# Antibody Fv design against a Paracoccus type III secretion protein

Target, a type III secretion protein from Paracoccus: MMTSAVPADQTDDLHLLMATAILCGQRGVEAHLLPVFDSWALAYPRDALAGIGRGLYLLGQGDAESAFQTIRHAAENSLTRADQARDVLESLAADLPQYAG

Starting Fv, numbered sequentially along each chain: VH: DVQLQESGPSLVKPSQTLSLTCSVTGDLNKALVISWIRKFPGNRLEYMGFVLLSLFPEYNPSLKSRISITRDTSKNQYYLDLNSVTTEDTATYYCANGNLAYWGQGTLVTVSA VL: DIVLTQSPATLSVTPGNSVSLSCRASQSVSSYLHWYQQKSHESPRLLIKYASTLVSGIPSRFSGSGSGTDFTLSINSVETEDFGMYFCQQDYDPLFTFGGGTKLEIK

A model of the two together, with the target as the first chain:
Amino acid sequence: MMTSAVPADQTDDLHLLMATAILCGQRGVEAHLLPVFDSWALAYPRDALAGIGRGLYLLGQGDAESAFQTIRHAAENSLTRADQARDVLESLAADLPQYAG
Amino acid sequence: DVQLQESGPSLVKPSQTLSLTCSVTGDLNKALVISWIRKFPGNRLEYMGFVLLSLFPEYNPSLKSRISITRDTSKNQYYLDLNSVTTEDTATYYCANGNLAYWGQGTLVTVSA
Amino acid sequence: DIVLTQSPATLSVTPGNSVSLSCRASQSVSSYLHWYQQKSHESPRLLIKYASTLVSGIPSRFSGSGSGTDFTLSINSVETEDFGMYFCQQDYDPLFTFGGGTKLEIK
């Protein structure tokens, strides 16, 4: 049985969400963003969006090691957007080989 | 502590592509996000956009059709490309980290025939 | 876009006197308002972050206040090294914007 249908991407909305995750990470502000990812992960546990978003938040904070772990977990455990999580992980590994481990 | 430095041509002809490089050294965790900002004659500052490492560029909507911000995966260098420039693009260009706490020295680019 | 309006455009002051510079936002930016100094031929220098937090290494004669839409940068006992441009900047919205600047000049 497939999981619940994942809502279709709106490119502008997704792009804004990712930019906001990076910005919130740089500020160290969790307030309204991380609960959105938590709710998404509950509704769509096999979709990688929340893992990618939390990984970007961690990169904004400068915590590359935790970001790698979070995105790797999403890439390995998701049915939807797993390829996007893998692409992000590959790009990060090329950019930061010390954490590719 | 992180250091940023812009480099590139100081003179570009109209309709060409302006291409600049930002070199990042020091504590790279303080500059995983790189922003580009320009200052026009008359002291108006404009945020142009950012990129997170090689991923997720975001651009000022006013520039979105002409701008690209990218990274060289083998070096810690970031690139700004601005296509189809006009004299209105004459400005001092800066790279900075994501929260704008660390800035390069700036480079003046003049667009002139 | 969030518009930041700085006033006055130019402020002439004798060294030793104190001044206040204004930044008004077109909508609330909460406390996500930052102040920069830029002297001739230099890059901007961050002075105050988050409306009122003084950046390490910045002289204590600089202070910031405000929240929402109205913000103030204060310089107590202006020194000759303080002359130059001052900009406010908001990062409440991912499209960062800057104020038009206040030029602080010797009277």

All structures and effects on binding here are a prediction model's judgments, not measurements.

1. Heavy-chain L28→P / P57→S / light-chain P94→F is far more likely to bind than the starting Fv, by the model. In CDR-H2, P57 only grazes target H15, whereas serine makes a backbone hydrogen bond to it. The neighboring heavy-chain F56 gains target H15 and A19 and loses L56. In CDR-L3, the new phenylalanine rests against target L16, where proline met L23. Heavy-chain position 28 goes from no steady contact to brushing target Q98. This mutant alone cannot divide the credit, and all three mutations carry forward as the current lead.

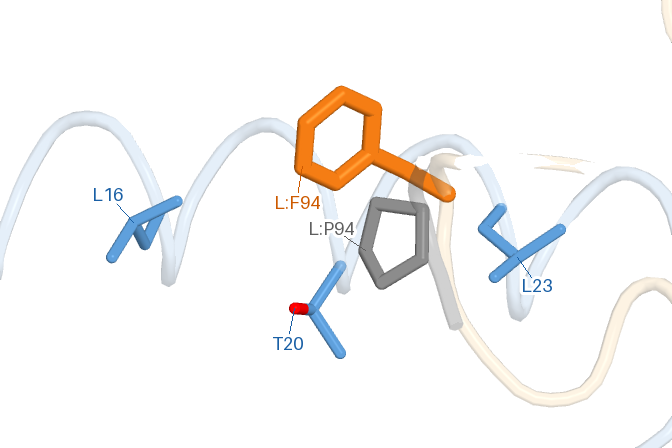
Light-chain P94→F near target L16, T20 and L23, with the old side chain gray, the new one orange and target residues blue. These views use one predicted model apiece and draw its polar contacts as dashes; the text goes by what most predictions agree on, which may be fewer bonds.

2. Heavy-chain P28→S / I34→W / light-chain F96→T makes predicted binding much less likely than for the current lead. Light-chain F96 lies against target L23, which a small, polar threonine would probably cover poorly. Heavy-chain P28 hardly reaches the target and I34 has no steady contact, though a bulky tryptophan could disturb the antibody's own packing. The model cannot place this mutant reliably, so the cause remains open.

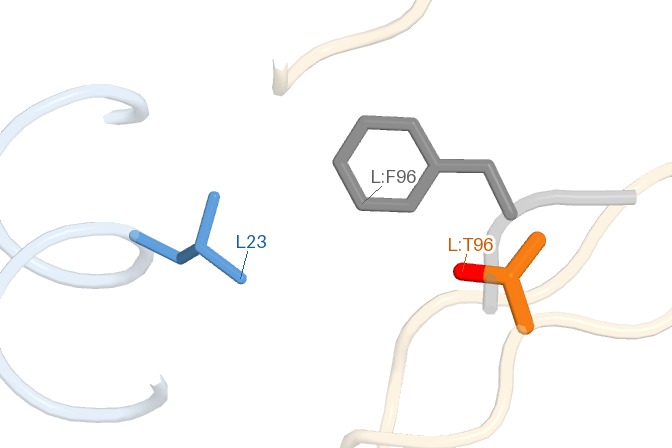
Light-chain F96→T beside target L23.

3. With heavy-chain V33→P / E58→Y / light-chain Y50→R, the model finds binding far less likely. In the current lead, heavy-chain V33 meets target Q26 and heavy-chain E58 hydrogen-bonds to target H15. Light-chain Y50 lies along target R27 and bonds to its backbone, so an arginine there might bring like charges together. No dependable structure emerges, and any of the three mutations could be responsible.

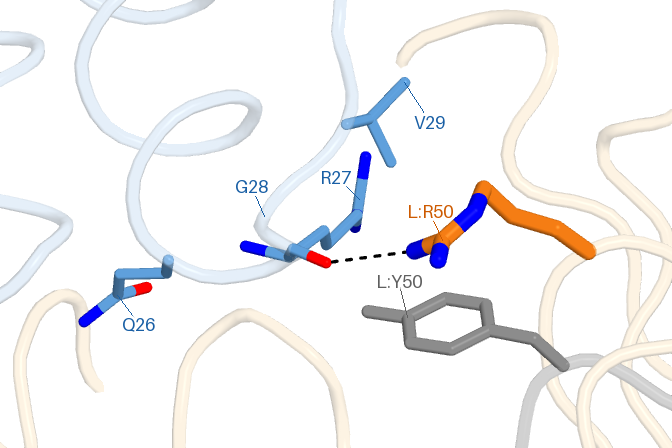
Light-chain Y50→R with target Q26, R27, G28 and V29.

4. Heavy-chain S54→Y / F56→G / light-chain D93→V sharply lowers the modelled chance of binding. Heavy-chain S54 hydrogen-bonds to target D95, and heavy-chain F56 covers target H15, M18, A19 and I22. Light-chain D93 only skims target L23 and R27. The new contacts are uncertain, but tyrosine may crowd the serine's site, and glycine removes the ring that covers the target helix.

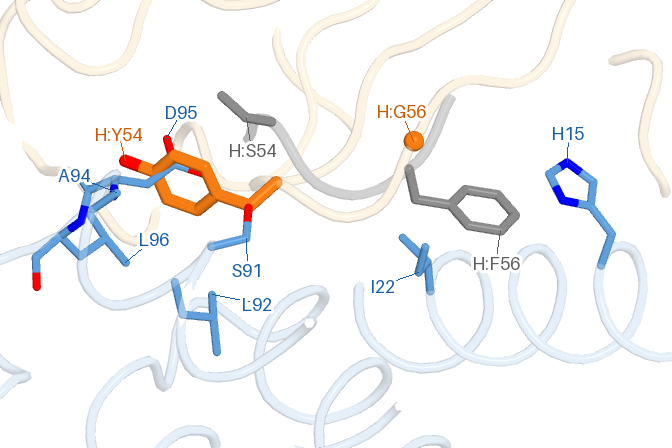
Heavy-chain S54→Y / F56→G, overlaid on the earlier design's pose, near target H15, I22, S91 and D95.

5. Heavy-chain S57→P, a return to the starting residue, is much less likely to bind, according to the model. Serine makes a backbone hydrogen bond to target H15, while the proline mutant has no trustworthy placement. This isolates S57 as important to the current lead, perhaps because proline's rigid ring restricts how CDR-H2 settles against the target.

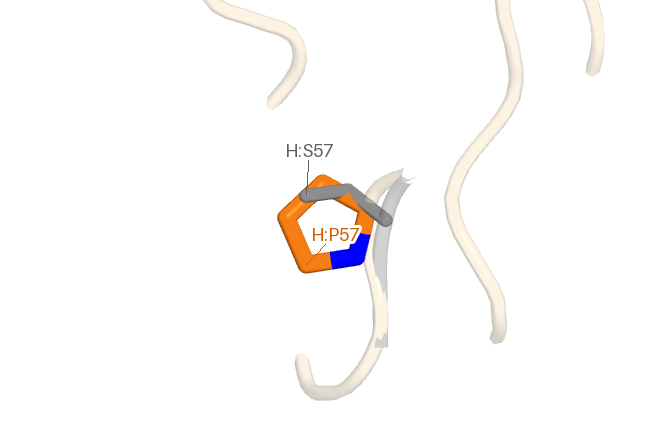
Heavy-chain S57→P on the earlier design's pose, with no target residue close enough to draw.

6. For heavy-chain F50→L, the predicted likelihood of binding falls steeply. This CDR-H2 phenylalanine presses against target I22, on a hydrophobic stretch of helix. The leucine's contacts cannot be assigned, but since it too is nonpolar, the ring's reach or flat shape probably matters.

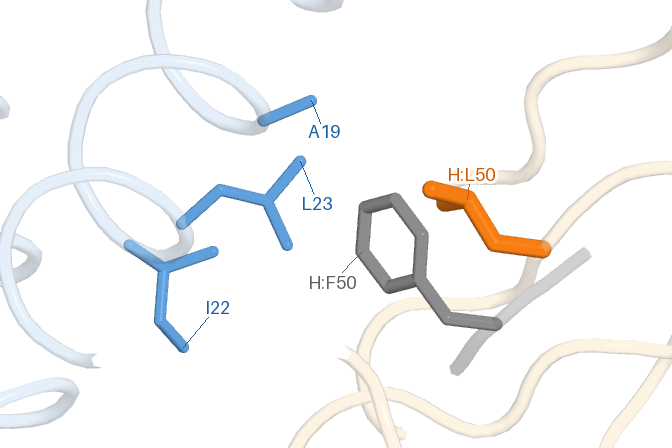
Heavy-chain F50→L facing target A19, I22 and L23.

7. Heavy-chain L32→Y is more likely to bind, by the model. The CDR-H1 leucine touches target L59, G62 and L96, and tyrosine keeps these while adding A64. The larger ring appears to cover more of this mostly nonpolar patch, with no hydrogen bond to the target evident for its hydroxyl. The mutation joins the current lead.

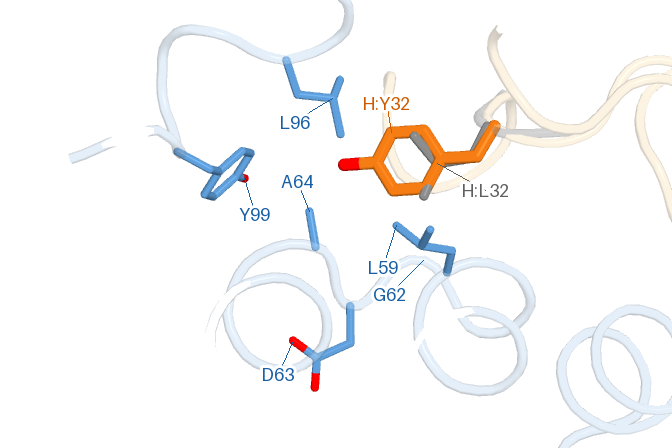
Heavy-chain L32→Y among target L59, G62, A64 and L96.

8. The model rates heavy-chain L52→Y / F56→Y / light-chain F94→I as far less likely to bind. Heavy-chain L52 contacts target I22 and L59, heavy-chain F56 lies along the target helix from H15 to I22, and light-chain F94 meets target L16. The tyrosines may force hydroxyls and extra bulk into nonpolar sites, and isoleucine may fall short of its partner. The mutant has no reliable structure, and these effects cannot be separated.

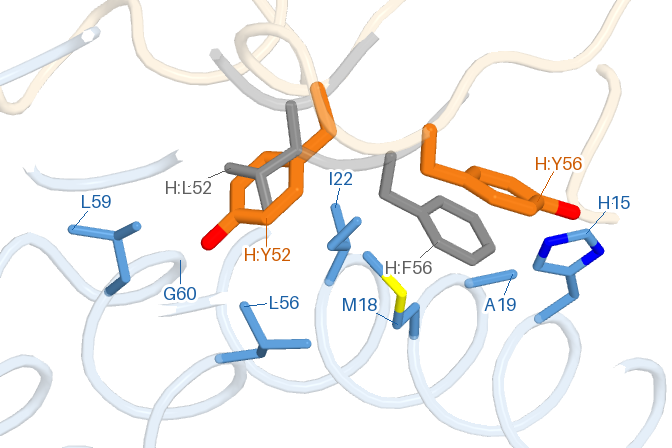
Heavy-chain L52→Y / F56→Y near target H15, M18, A19, I22 and L59.

9. Light-chain D91→N leaves the Fv much less likely to bind in the prediction. This CDR-L3 aspartate makes a backbone hydrogen bond to target R27. Asparagine could in principle do the same, so that contact does not explain the result, and the mutant's own contacts are unresolved. Losing a negative charge near the arginine is one possible reason.

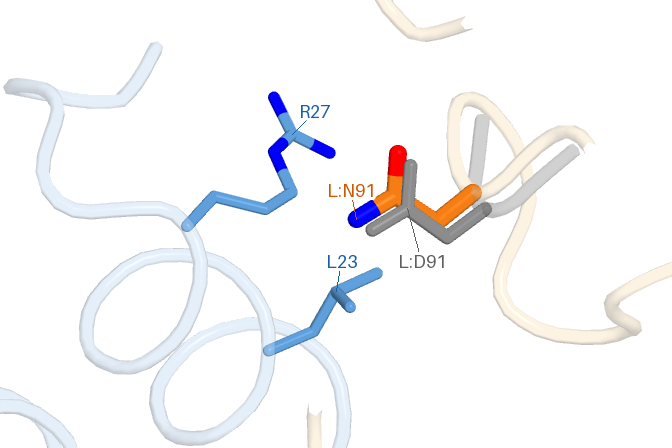
Light-chain D91→N beside target L23 and R27.

10. Heavy-chain S57→P, now in the presence of heavy-chain Y32, again makes modelled binding far less likely. Here the proline keeps the backbone hydrogen bond to target H15, so loss of that bond is not the explanation. Its neighbors shift: heavy-chain F56 trades target A19 and I22 for L56 and V88, and heavy-chain E58 gains target A19. This resembles the starting arrangement and suggests that serine helps by positioning the adjacent ring.

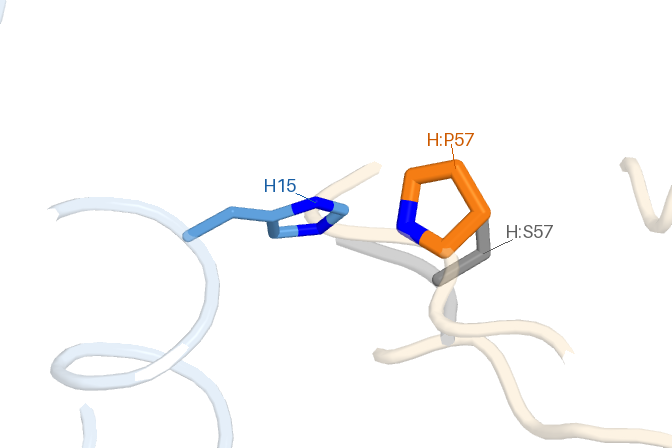
Heavy-chain S57→P next to target H15.

11. With heavy-chain S54→G, the computed chance of binding drops a long way. Serine holds target D95 through both backbone and side-chain hydrogen bonds. The model finds no settled arrangement with glycine, which lacks the hydroxyl and may also loosen the CDR-H2 loop.

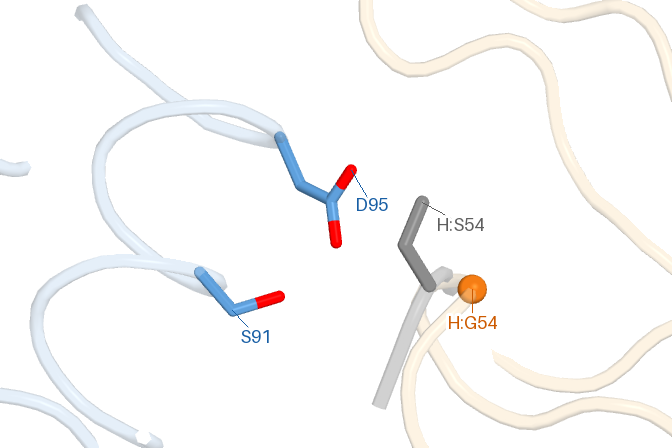
Heavy-chain S54→G, superimposed on the earlier design's pose, with target S91 and D95.

12. Heavy-chain Y32→F / S54→K / light-chain D91→S is predicted to be far less likely to bind. Phenylalanine retains a ring for the patch around target L59, but lysine removes the hydroxyl that bonds to target D95, and serine removes the charge near target R27. The new contacts are unknown. Mutants 9 and 11 cast suspicion on the latter two positions, though no mutation is isolated here.

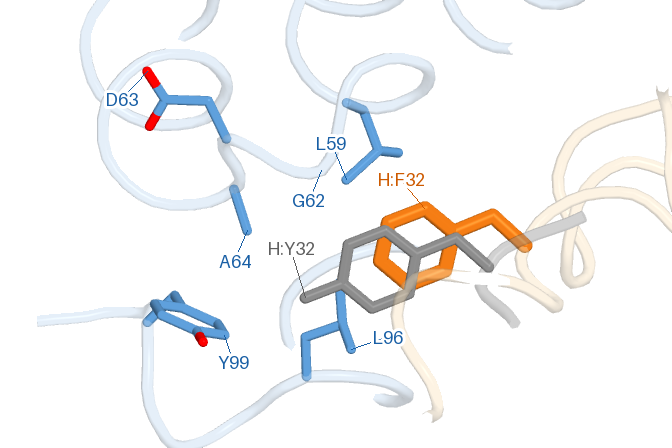
Heavy-chain Y32→F among target L59, G62, A64 and L96.

13. Heavy-chain N29→D is about as likely to bind as the current lead, by the model. The CDR-H1 asparagine sits against target G62, whereas aspartate only brushes target G62 and Y99. That contact seems to contribute little, and the current lead keeps asparagine.

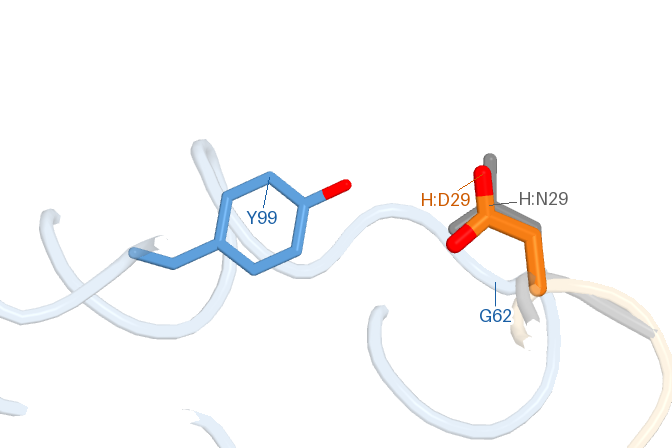
Heavy-chain N29→D near target G62 and Y99.

14. After heavy-chain L53→T, the model considers binding much less likely. This CDR-H2 leucine leans on target D95 and L96. Threonine is shorter and more polar and probably cannot supply the same surface, although there is no firm structure to confirm this.

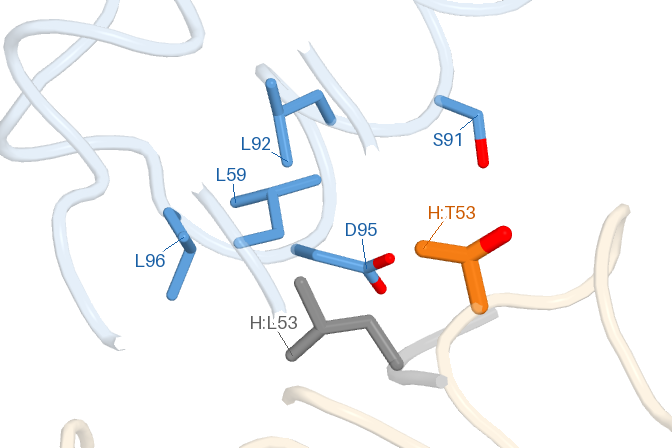
Heavy-chain L53→T, set on the earlier design's pose, near target L59, L92, D95 and L96.

15. Heavy-chain G98→L greatly reduces the predicted likelihood of binding. The CDR-H3 glycine makes only glancing contact with target Q26, and the mutant cannot be positioned with confidence, so contacts explain little. Leucine may not fit the space, or may distort a loop whose next residue, heavy-chain N99, makes a backbone hydrogen bond to target Q26.

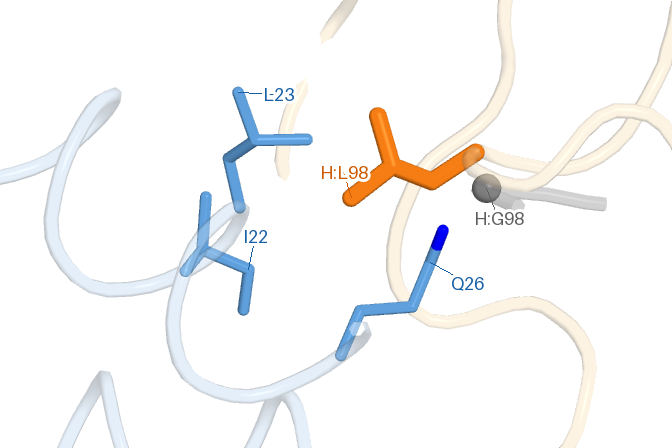
Heavy-chain G98→L with target I22, L23 and Q26.

The best design overall is mutant 7, carrying heavy-chain L28→P / L32→Y / P57→S / light-chain P94→F. By the model it is far more likely to bind than the starting Fv, with moderate confidence in the interface.

Final Fv: VH: DVQLQESGPSLVKPSQTLSLTCSVTGDPNKAYVISWIRKFPGNRLEYMGFVLLSLFSEYNPSLKSRISITRDTSKNQYYLDLNSVTTEDTATYYCANGNLAYWGQGTLVTVSA VL: DIVLTQSPATLSVTPGNSVSLSCRASQSVSSYLHWYQQKSHESPRLLIKYASTLVSGIPSRFSGSGSGTDFTLSINSVETEDFGMYFCQQDYDFLFTFGGGTKLEIK

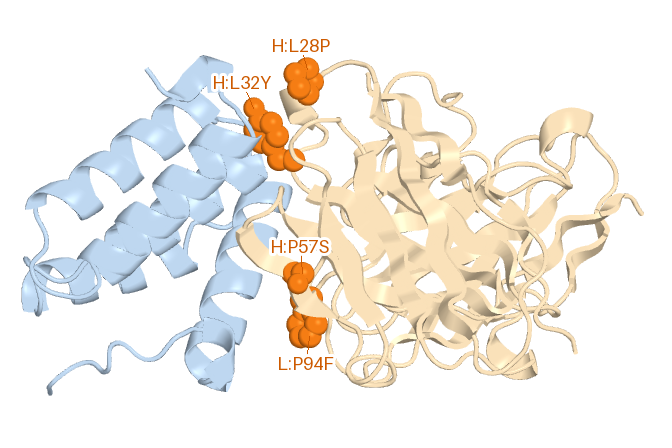
The whole final complex, with the target pale blue, the Fv pale orange and side chains that differ from the start as orange spheres.

The predictions favor a hydrophobic CDR-H2 against this target's helices. Heavy-chain F50 and F56 supply rings around target A19 and I22, while heavy-chain L52, L53 and L55 together cover target L59, V88, L92 and L96. Tyrosine is preferred to leucine at heavy-chain position 32, and light-chain F94 and F96 meet target L16 and L23, though neither is tested alone.

The favored polar contacts are heavy-chain S54 and a salt bridge from heavy-chain R71 at target D95, heavy-chain S57 and E58 at target H15, and light-chain D91 at target R27. In the heavy chain, the predictions argue against proline at 57, smaller side chains at 50 or 53, losing serine at 54 and adding bulk at 98. At light-chain position 91, even the conservative change to asparagine is disfavored.